Scientist: The target is an M67 family peptidase from Thermoprotei.

Target sequence: MKVLVIRKKDLVKIISEASKRTYEICGFLLGARKNNILEVLEVAFINNVSTVKEKAFYMDPIKIYNTLMYANRKSLEVIGIFHSHPNSTTPSRADLKYMRLWNIPWLIVNSYSKKYEAYILSNGRLEKIQVILKD

Starting minibinder: MKEYFTKEDYLELAIEDYEFYLENIKEYEEDKANGKERSPAIERDLRNMAKAHAKLIEQIKDELK

This is the structural model for those sequences.
């Protein structure tokens, strides 16, 4: 059973950035894995390059590549993806398709209510992940 | 000792993302052929993402030479 541990300041920053926009924000959670504990150490915001970013997110592949190279240099693992929805914390059908490719935790933030949930696909089934805040 | 992703690992990831976008473009075309309305902006996004991934794939291949 996986647990995502994130600093309050990092989660607050994600929520704050999501709330400032009318469009979906996105990026990577970088950190370390020890057994079932996934500890977020850095948050990498990546611009949403969708032409309809109020409804979808697409991350620039050059920015993805550069972020992966950066994480490698810092001995950080890409342990999650985050993005925001204006009115939900559940993955869309498009999200579920992309989660099959990026089968790591997904943190989804409701930019209006400021609620959040984390998910992973396990054997094709969507499962919630416990999110633990630390100071 | 932590294992690093090699450039070959990154190439595989880029190819998988590229194929993901090609599959989504094919689904868009099938929906359109079946009379379903789909957003032209989403089509442009998908085609732009496929094109950008193709460029990235060539970049990584060149770096591996």
């Amino acid at each position: 059973m996986k647990v995502l541990v994130i600093r309050k300041k990092d989660l607050v920053k994600i929520i704050s950035e999501a709330s400032k926009r009318t469009y979906e924000i996105c990026g990577f959670l970088l950190g370390a894995r020890k057994n079932n504990i996934l500890e977020v150490l850095e948050v990498a915001f990546i611009n949403n390059v969708s032409t309809v970013k109020e409804k979808a997110f697409y991350m620039d592949p050059i920015k993805i590549y550069n972020t992966l190279m950066y994480a490698n240099r810092k001995s950080l693992e890409v342990i999650g993806i985050f993005h925001s929805h204006p009115n939900s914390t559940t993955p869309s059908r498009a999200d579920l398709k992309y989660m099959r490719l990026w089968n790591i935790p997904w943190l989804i933030v409701n930019s209006y209510s400021k609620k959040y949930e984390a998910y992973i696909l396990s054997n094709g089934r969507l499962e919630k992940i416990q999110v633990i805040l630390k100071d | 000792m932590k294992e690093y992703f090699t450039k070959e690992d990154y190439l595989e990831l880029a190819i998988e993302d590229y194929e993901f976008y090609l599959e989504n473009i094919k689904e868009y075309e099938e929906d359109k052929a079946n009379g379903k309305e789909r957003s032209p902006a989403i089509e442009r996004d998908l085609r732009n993402m496929a094109k950008a991934h193709a460029k990235l794939i060539e970049q990584i291949k060149d770096e591996l030479k």

None of these binders has been made or tested, so structures and binding effects alike are predictions.

The first mutant is binder Glu3 to Lys, at a loop position with no steady target contact. Is it predicted to bind more strongly, more weakly or the same?

Colleague: Much more strongly, and it becomes the reference, the design to beat. Lys3 rests against target Glu77, and binder Met1 gains contact with target Trp102. Replacing a negative charge with a positive one probably suits that acidic neighbor.

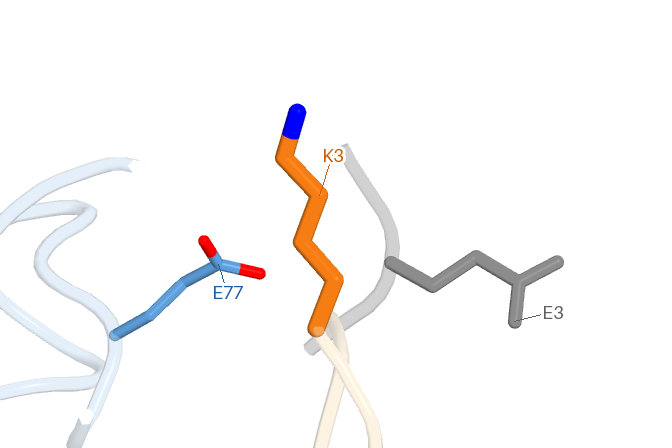
Glu3 to Lys near target Glu77, with the old binder overlaid on the new pose, the old side chain gray, the new one orange and target residues blue. Only one of the repeated predictions is pictured each time, with dashes for its possible hydrogen bonds; some don't hold up in repeat predictions, and the text doesn't count them.

Scientist: My budget covers only predicted improvements. Does Ala52 to Met qualify? That alanine, in the second helix, touches target Pro61.

Colleague: It doesn't; predicted binding is flat. Met52 touches the same proline, so the extra length seems to add little. Binder Phe5 gains a backbone hydrogen bond to target Asn72, but the reference stays.

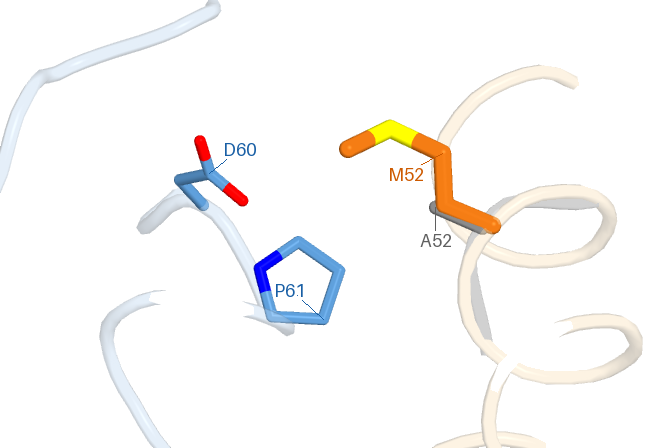
Ala52 to Met, with target Asp60 and Pro61.

Scientist: Tyr10, in the first helix, lies against target Tyr65, Leu68 and Met69 and hydrogen-bonds to the Leu68 backbone. Does Tyr10 to Asp weaken or strengthen the grip?

Colleague: It greatly weakens the predicted grip and is dropped. There is no reliable pose to read contacts from, but a short, charged side chain is probably a poor match for this greasy patch.

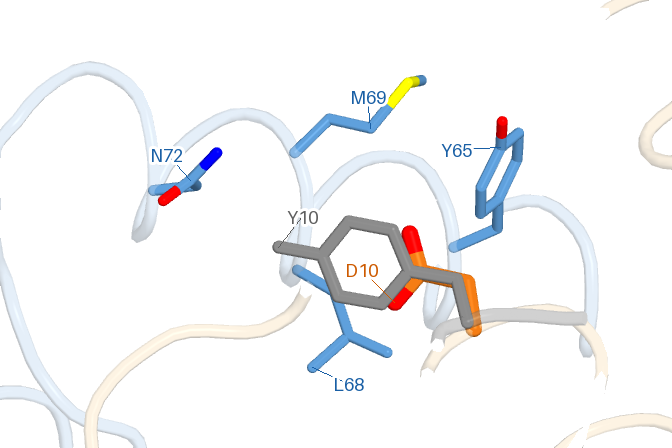
Tyr10 to Asp, with target Tyr65, Leu68, Met69 and Asn72.

Scientist: Leu13, on the same helix, touches target Trp102. Is Leu13 to Phe stronger, weaker or unchanged?

Colleague: Unchanged in the prediction, so we keep leucine. Phe13 also meets Trp102, and Phe5 picks up the backbone bond to Asn72. An aromatic ring apparently offers no advantage here.

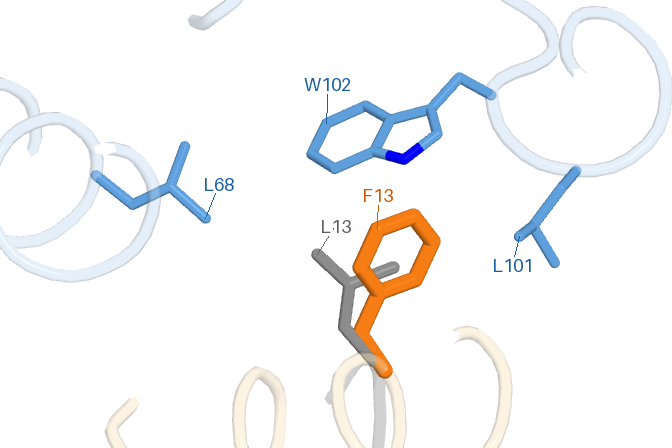
Leu13 to Phe, with target Leu68, Leu101 and Trp102.

Scientist: Would Met1 to Gln earn a place in my budget? The methionine sits at the loop's tip, against target Trp102.

Colleague: No, computed binding stays level, and the reference stands. Gln1 leaves Trp102 and only grazes target Arg33, which suggests the methionine's contact is dispensable.

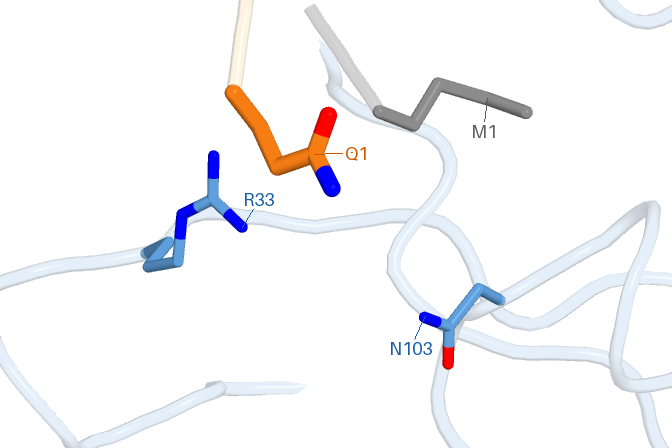
Met1 to Gln near target Arg33 and Asn103, with the old binder overlaid on the new pose.

Scientist: Glu16, in the first helix, just brushes target Leu101. What does Glu16 to Met do to the grip?

Colleague: The modelled grip is essentially the same. Met16 settles against Leu101, and Phe5 again makes its backbone bond to Asn72. A nonpolar partner suits leucine, but evidently adds too little to displace the reference.

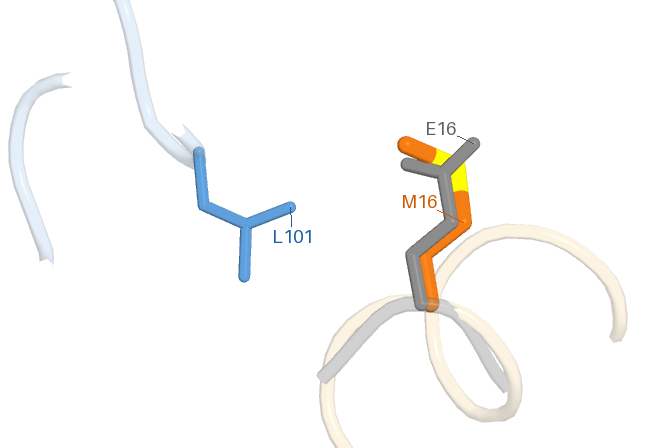
Glu16 to Met, with target Leu101.

Scientist: Phe20, a turn further along, contacts target Lys97, Tyr98 and Leu101. Where does Phe20 to Val fall: stronger, weaker or no change?

Colleague: It is a weaker binder by prediction, so phenylalanine stays. Val20 hardly reaches Leu101 and loses the other partners. Binder Tyr21 now touches Tyr98 and Phe5 bonds to Asn72, but valine is probably too small to replace the ring's broad surface.

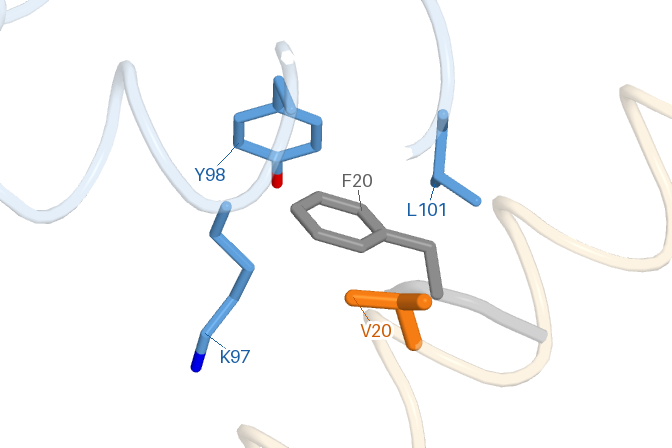
Phe20 to Val, with target Lys97, Tyr98 and Leu101.

Scientist: Next come Phe5 to Leu and Leu13 to Ile together. Phe5, in the loop, skims target Asn72, while Leu13 touches Trp102. Is the pair worth funding?

Colleague: It is; predicted binding rises, and both substitutions enter the reference. Leu5 makes a backbone hydrogen bond to Asn72, and Ile13 touches target Leu68 as well as Trp102. Binder Lys7 gains a hydrogen bond to Tyr65, and binder Asp17 leans on Trp102. The nonpolar fit may be better, but neither substitution can take the credit alone.

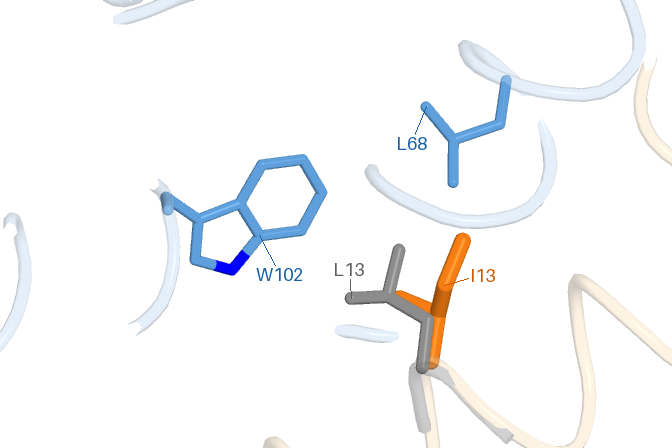
Leu13 to Ile, with target Leu68 and Trp102.

Scientist: Does Tyr10 to Met tighten or loosen the hold? The tyrosine still covers target Tyr65, Leu68 and Met69 and bonds to the Leu68 backbone.

Colleague: It tightens the predicted hold and becomes the reference. Met10 covers the same residues, although the tyrosine's hydrogen bond and the one from Lys7 to Tyr65 disappear. Taken with the aspartate result, this suggests the patch rewards nonpolar surface, which flexible methionine may fit more comfortably.

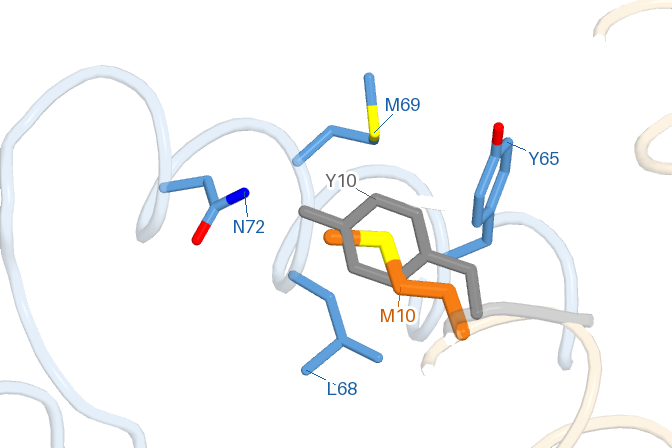
Tyr10 to Met, with target Tyr65, Leu68, Met69 and Asn72.

Scientist: How would you classify Ile13 to Thr combined with Phe20 to Thr? Ile13 rests on target Trp102, and Phe20 on Lys97, Tyr98 and Leu101.

Colleague: As a far weaker predicted binder, which is set aside. Neither threonine holds a steady contact. Hydrogen bonds from binder Asp17 to Trp102 and binder Asn24 to Lys97 vanish, as does binder Leu46's contact with target Tyr58, though binder Ala41 gains a backbone bond to target Thr51. Small polar side chains probably leave the nonpolar surface uncovered, but their separate effects are unknown.

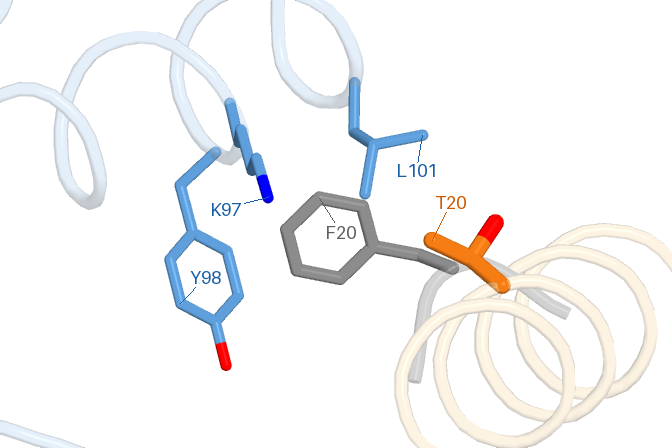
Phe20 to Thr, with target Lys97, Tyr98 and Leu101.

Scientist: Back to Glu16, with its light touch on target Leu101. Does Glu16 to Lys make the funding cut?

Colleague: It doesn't; expected binding is flat, and glutamate remains. Lys16 lies against Leu101, presumably through its hydrocarbon stem. Charge seems to matter little here.

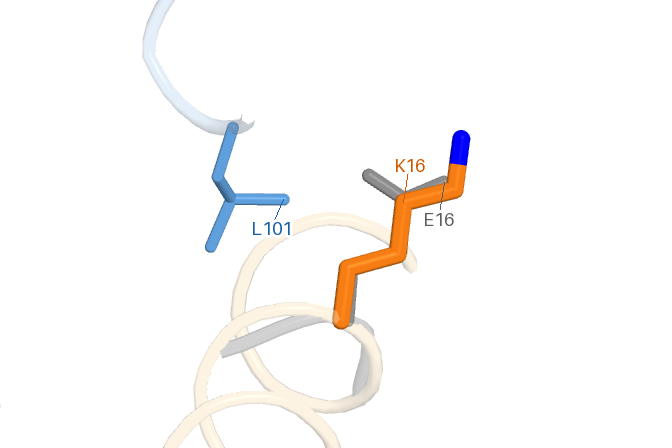
Glu16 to Lys, with target Leu101.

Scientist: In the second helix, Asp45 hydrogen-bonds to target Ser50 and Thr51, including the Thr51 backbone, and presses against both and Tyr58. Gln59 grazes target Ile62 and Tyr65. How does the grip fare with Asp45 to Ser plus Gln59 to Ser?

Colleague: It is predicted to weaken sharply, so neither is kept. Ser45 retains the Thr51 bonds and Tyr58 contact but loses Ser50, and Ser59 has no steady partner. New bonds from Asp17 to Tyr98 and the Ala41 backbone to Thr51 don't compensate. The carboxylate may anchor this target loop better than a short hydroxyl, though Gln59 could also matter.

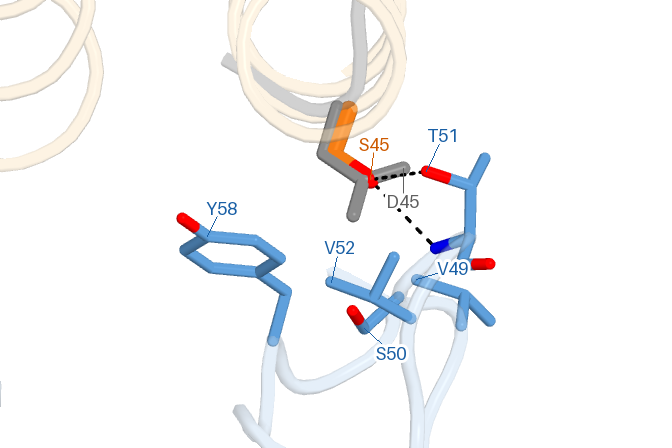
Asp45 to Ser, with target Val49, Ser50, Thr51, Val52 and Tyr58.

Scientist: Take Glu16 to Ile, again where glutamate brushes target Leu101. Stronger, weaker or no change?

Colleague: No predicted change, and the reference holds. Ile16 contacts Leu101 and binder Tyr4 meets Asn72, while Lys3 loses Glu77. As with methionine and lysine, closer contact with Leu101 seems to buy little.

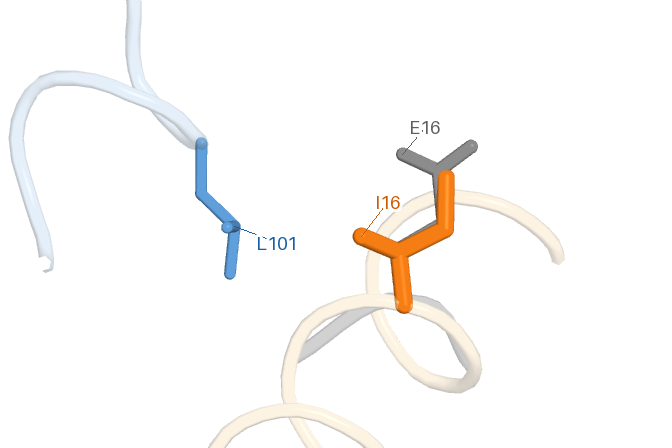
Glu16 to Ile, with target Leu101.

Scientist: Ile42, in the second helix, touches target Val52. Should I spend anything on Ile42 to Val?

Colleague: No, modelled binding is about equal, so isoleucine stays. The shorter valine has no lasting target contact, implying that touching Val52 contributes little.

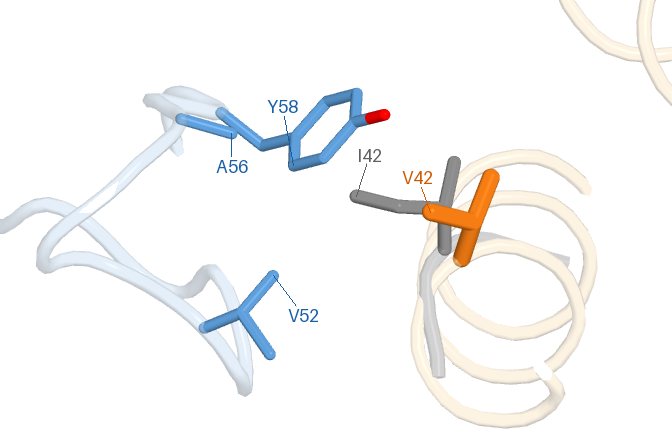
Ile42 to Val, with target Val52, Ala56 and Tyr58.

Scientist: Glu27, in the first helix, forms a salt bridge with target Lys97. Does Glu27 to Gln strengthen or weaken the grip?

Colleague: Neither, according to the prediction, and it isn't adopted. Neutral Gln27 loses the bridge and finds no steady partner. The pair may be exposed to water, where salt bridges often add little.

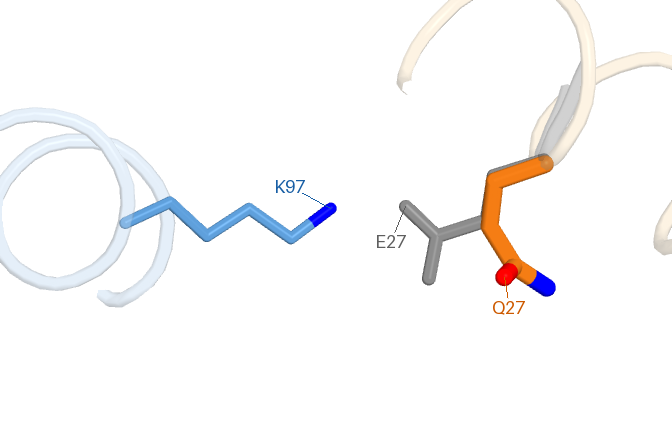
Glu27 to Gln, with target Lys97.

Scientist: Which bin takes Phe20 to Tyr with Ala52 to Asn? Phe20 spans target Lys97, Tyr98 and Leu101, and Ala52 touches Pro61.

Colleague: No change in predicted binding, so the reference stays. Both new residues keep the old partners. Glu16 moves against Leu101, and Asp17 touches and hydrogen-bonds to Tyr98. Tyrosine plausibly preserves the broad ring that valine and threonine lack.

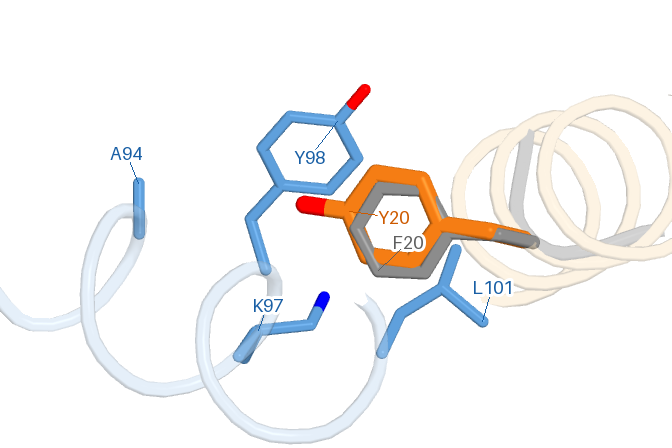
Phe20 to Tyr, with target Ala94, Lys97, Tyr98 and Leu101.

Scientist: Which design is best overall?

Colleague: The one carrying Glu3 to Lys, Phe5 to Leu, Tyr10 to Met and Leu13 to Ile. It has a confidently modelled interface and is predicted to bind far better than the start.

Final sequence: MKKYLTKEDMLEIAIEDYEFYLENIKEYEEDKANGKERSPAIERDLRNMAKAHAKLIEQIKDELK

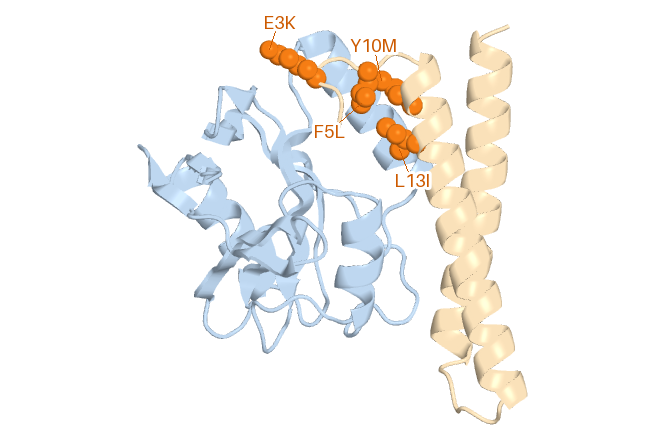
The final complex, with the target pale blue, the binder pale orange and side chains that differ from the start as orange spheres.

Scientist: What does this target want from a binder?

Colleague: The predictions favor nonpolar coverage along the first helix: methionine at binder position 10 against target Tyr65, Leu68 and Met69, a hydrophobic residue at 13 against Trp102, and an aromatic ring at 20 across Lys97, Tyr98 and Leu101. In the loop, they favor lysine at 3 near target Glu77, and leucine at 5 when paired with Ile13.

On the second helix, Asp45 at target Ser50 and Thr51 looks worth keeping, though it was only changed alongside Gln59. Binder Leu46, Met49, His53, Leu56, Ile60 and Glu63 line the target surface around Tyr58, Pro61, Ile62 and Tyr65, but were never varied.

Binder positions 1, 16, 27, 42 and 52 accept the substitutions tried without predicted gain. The predictions argue against aspartate at 10, a small side chain at 20, threonines at both 13 and 20, and serines at both 45 and 59.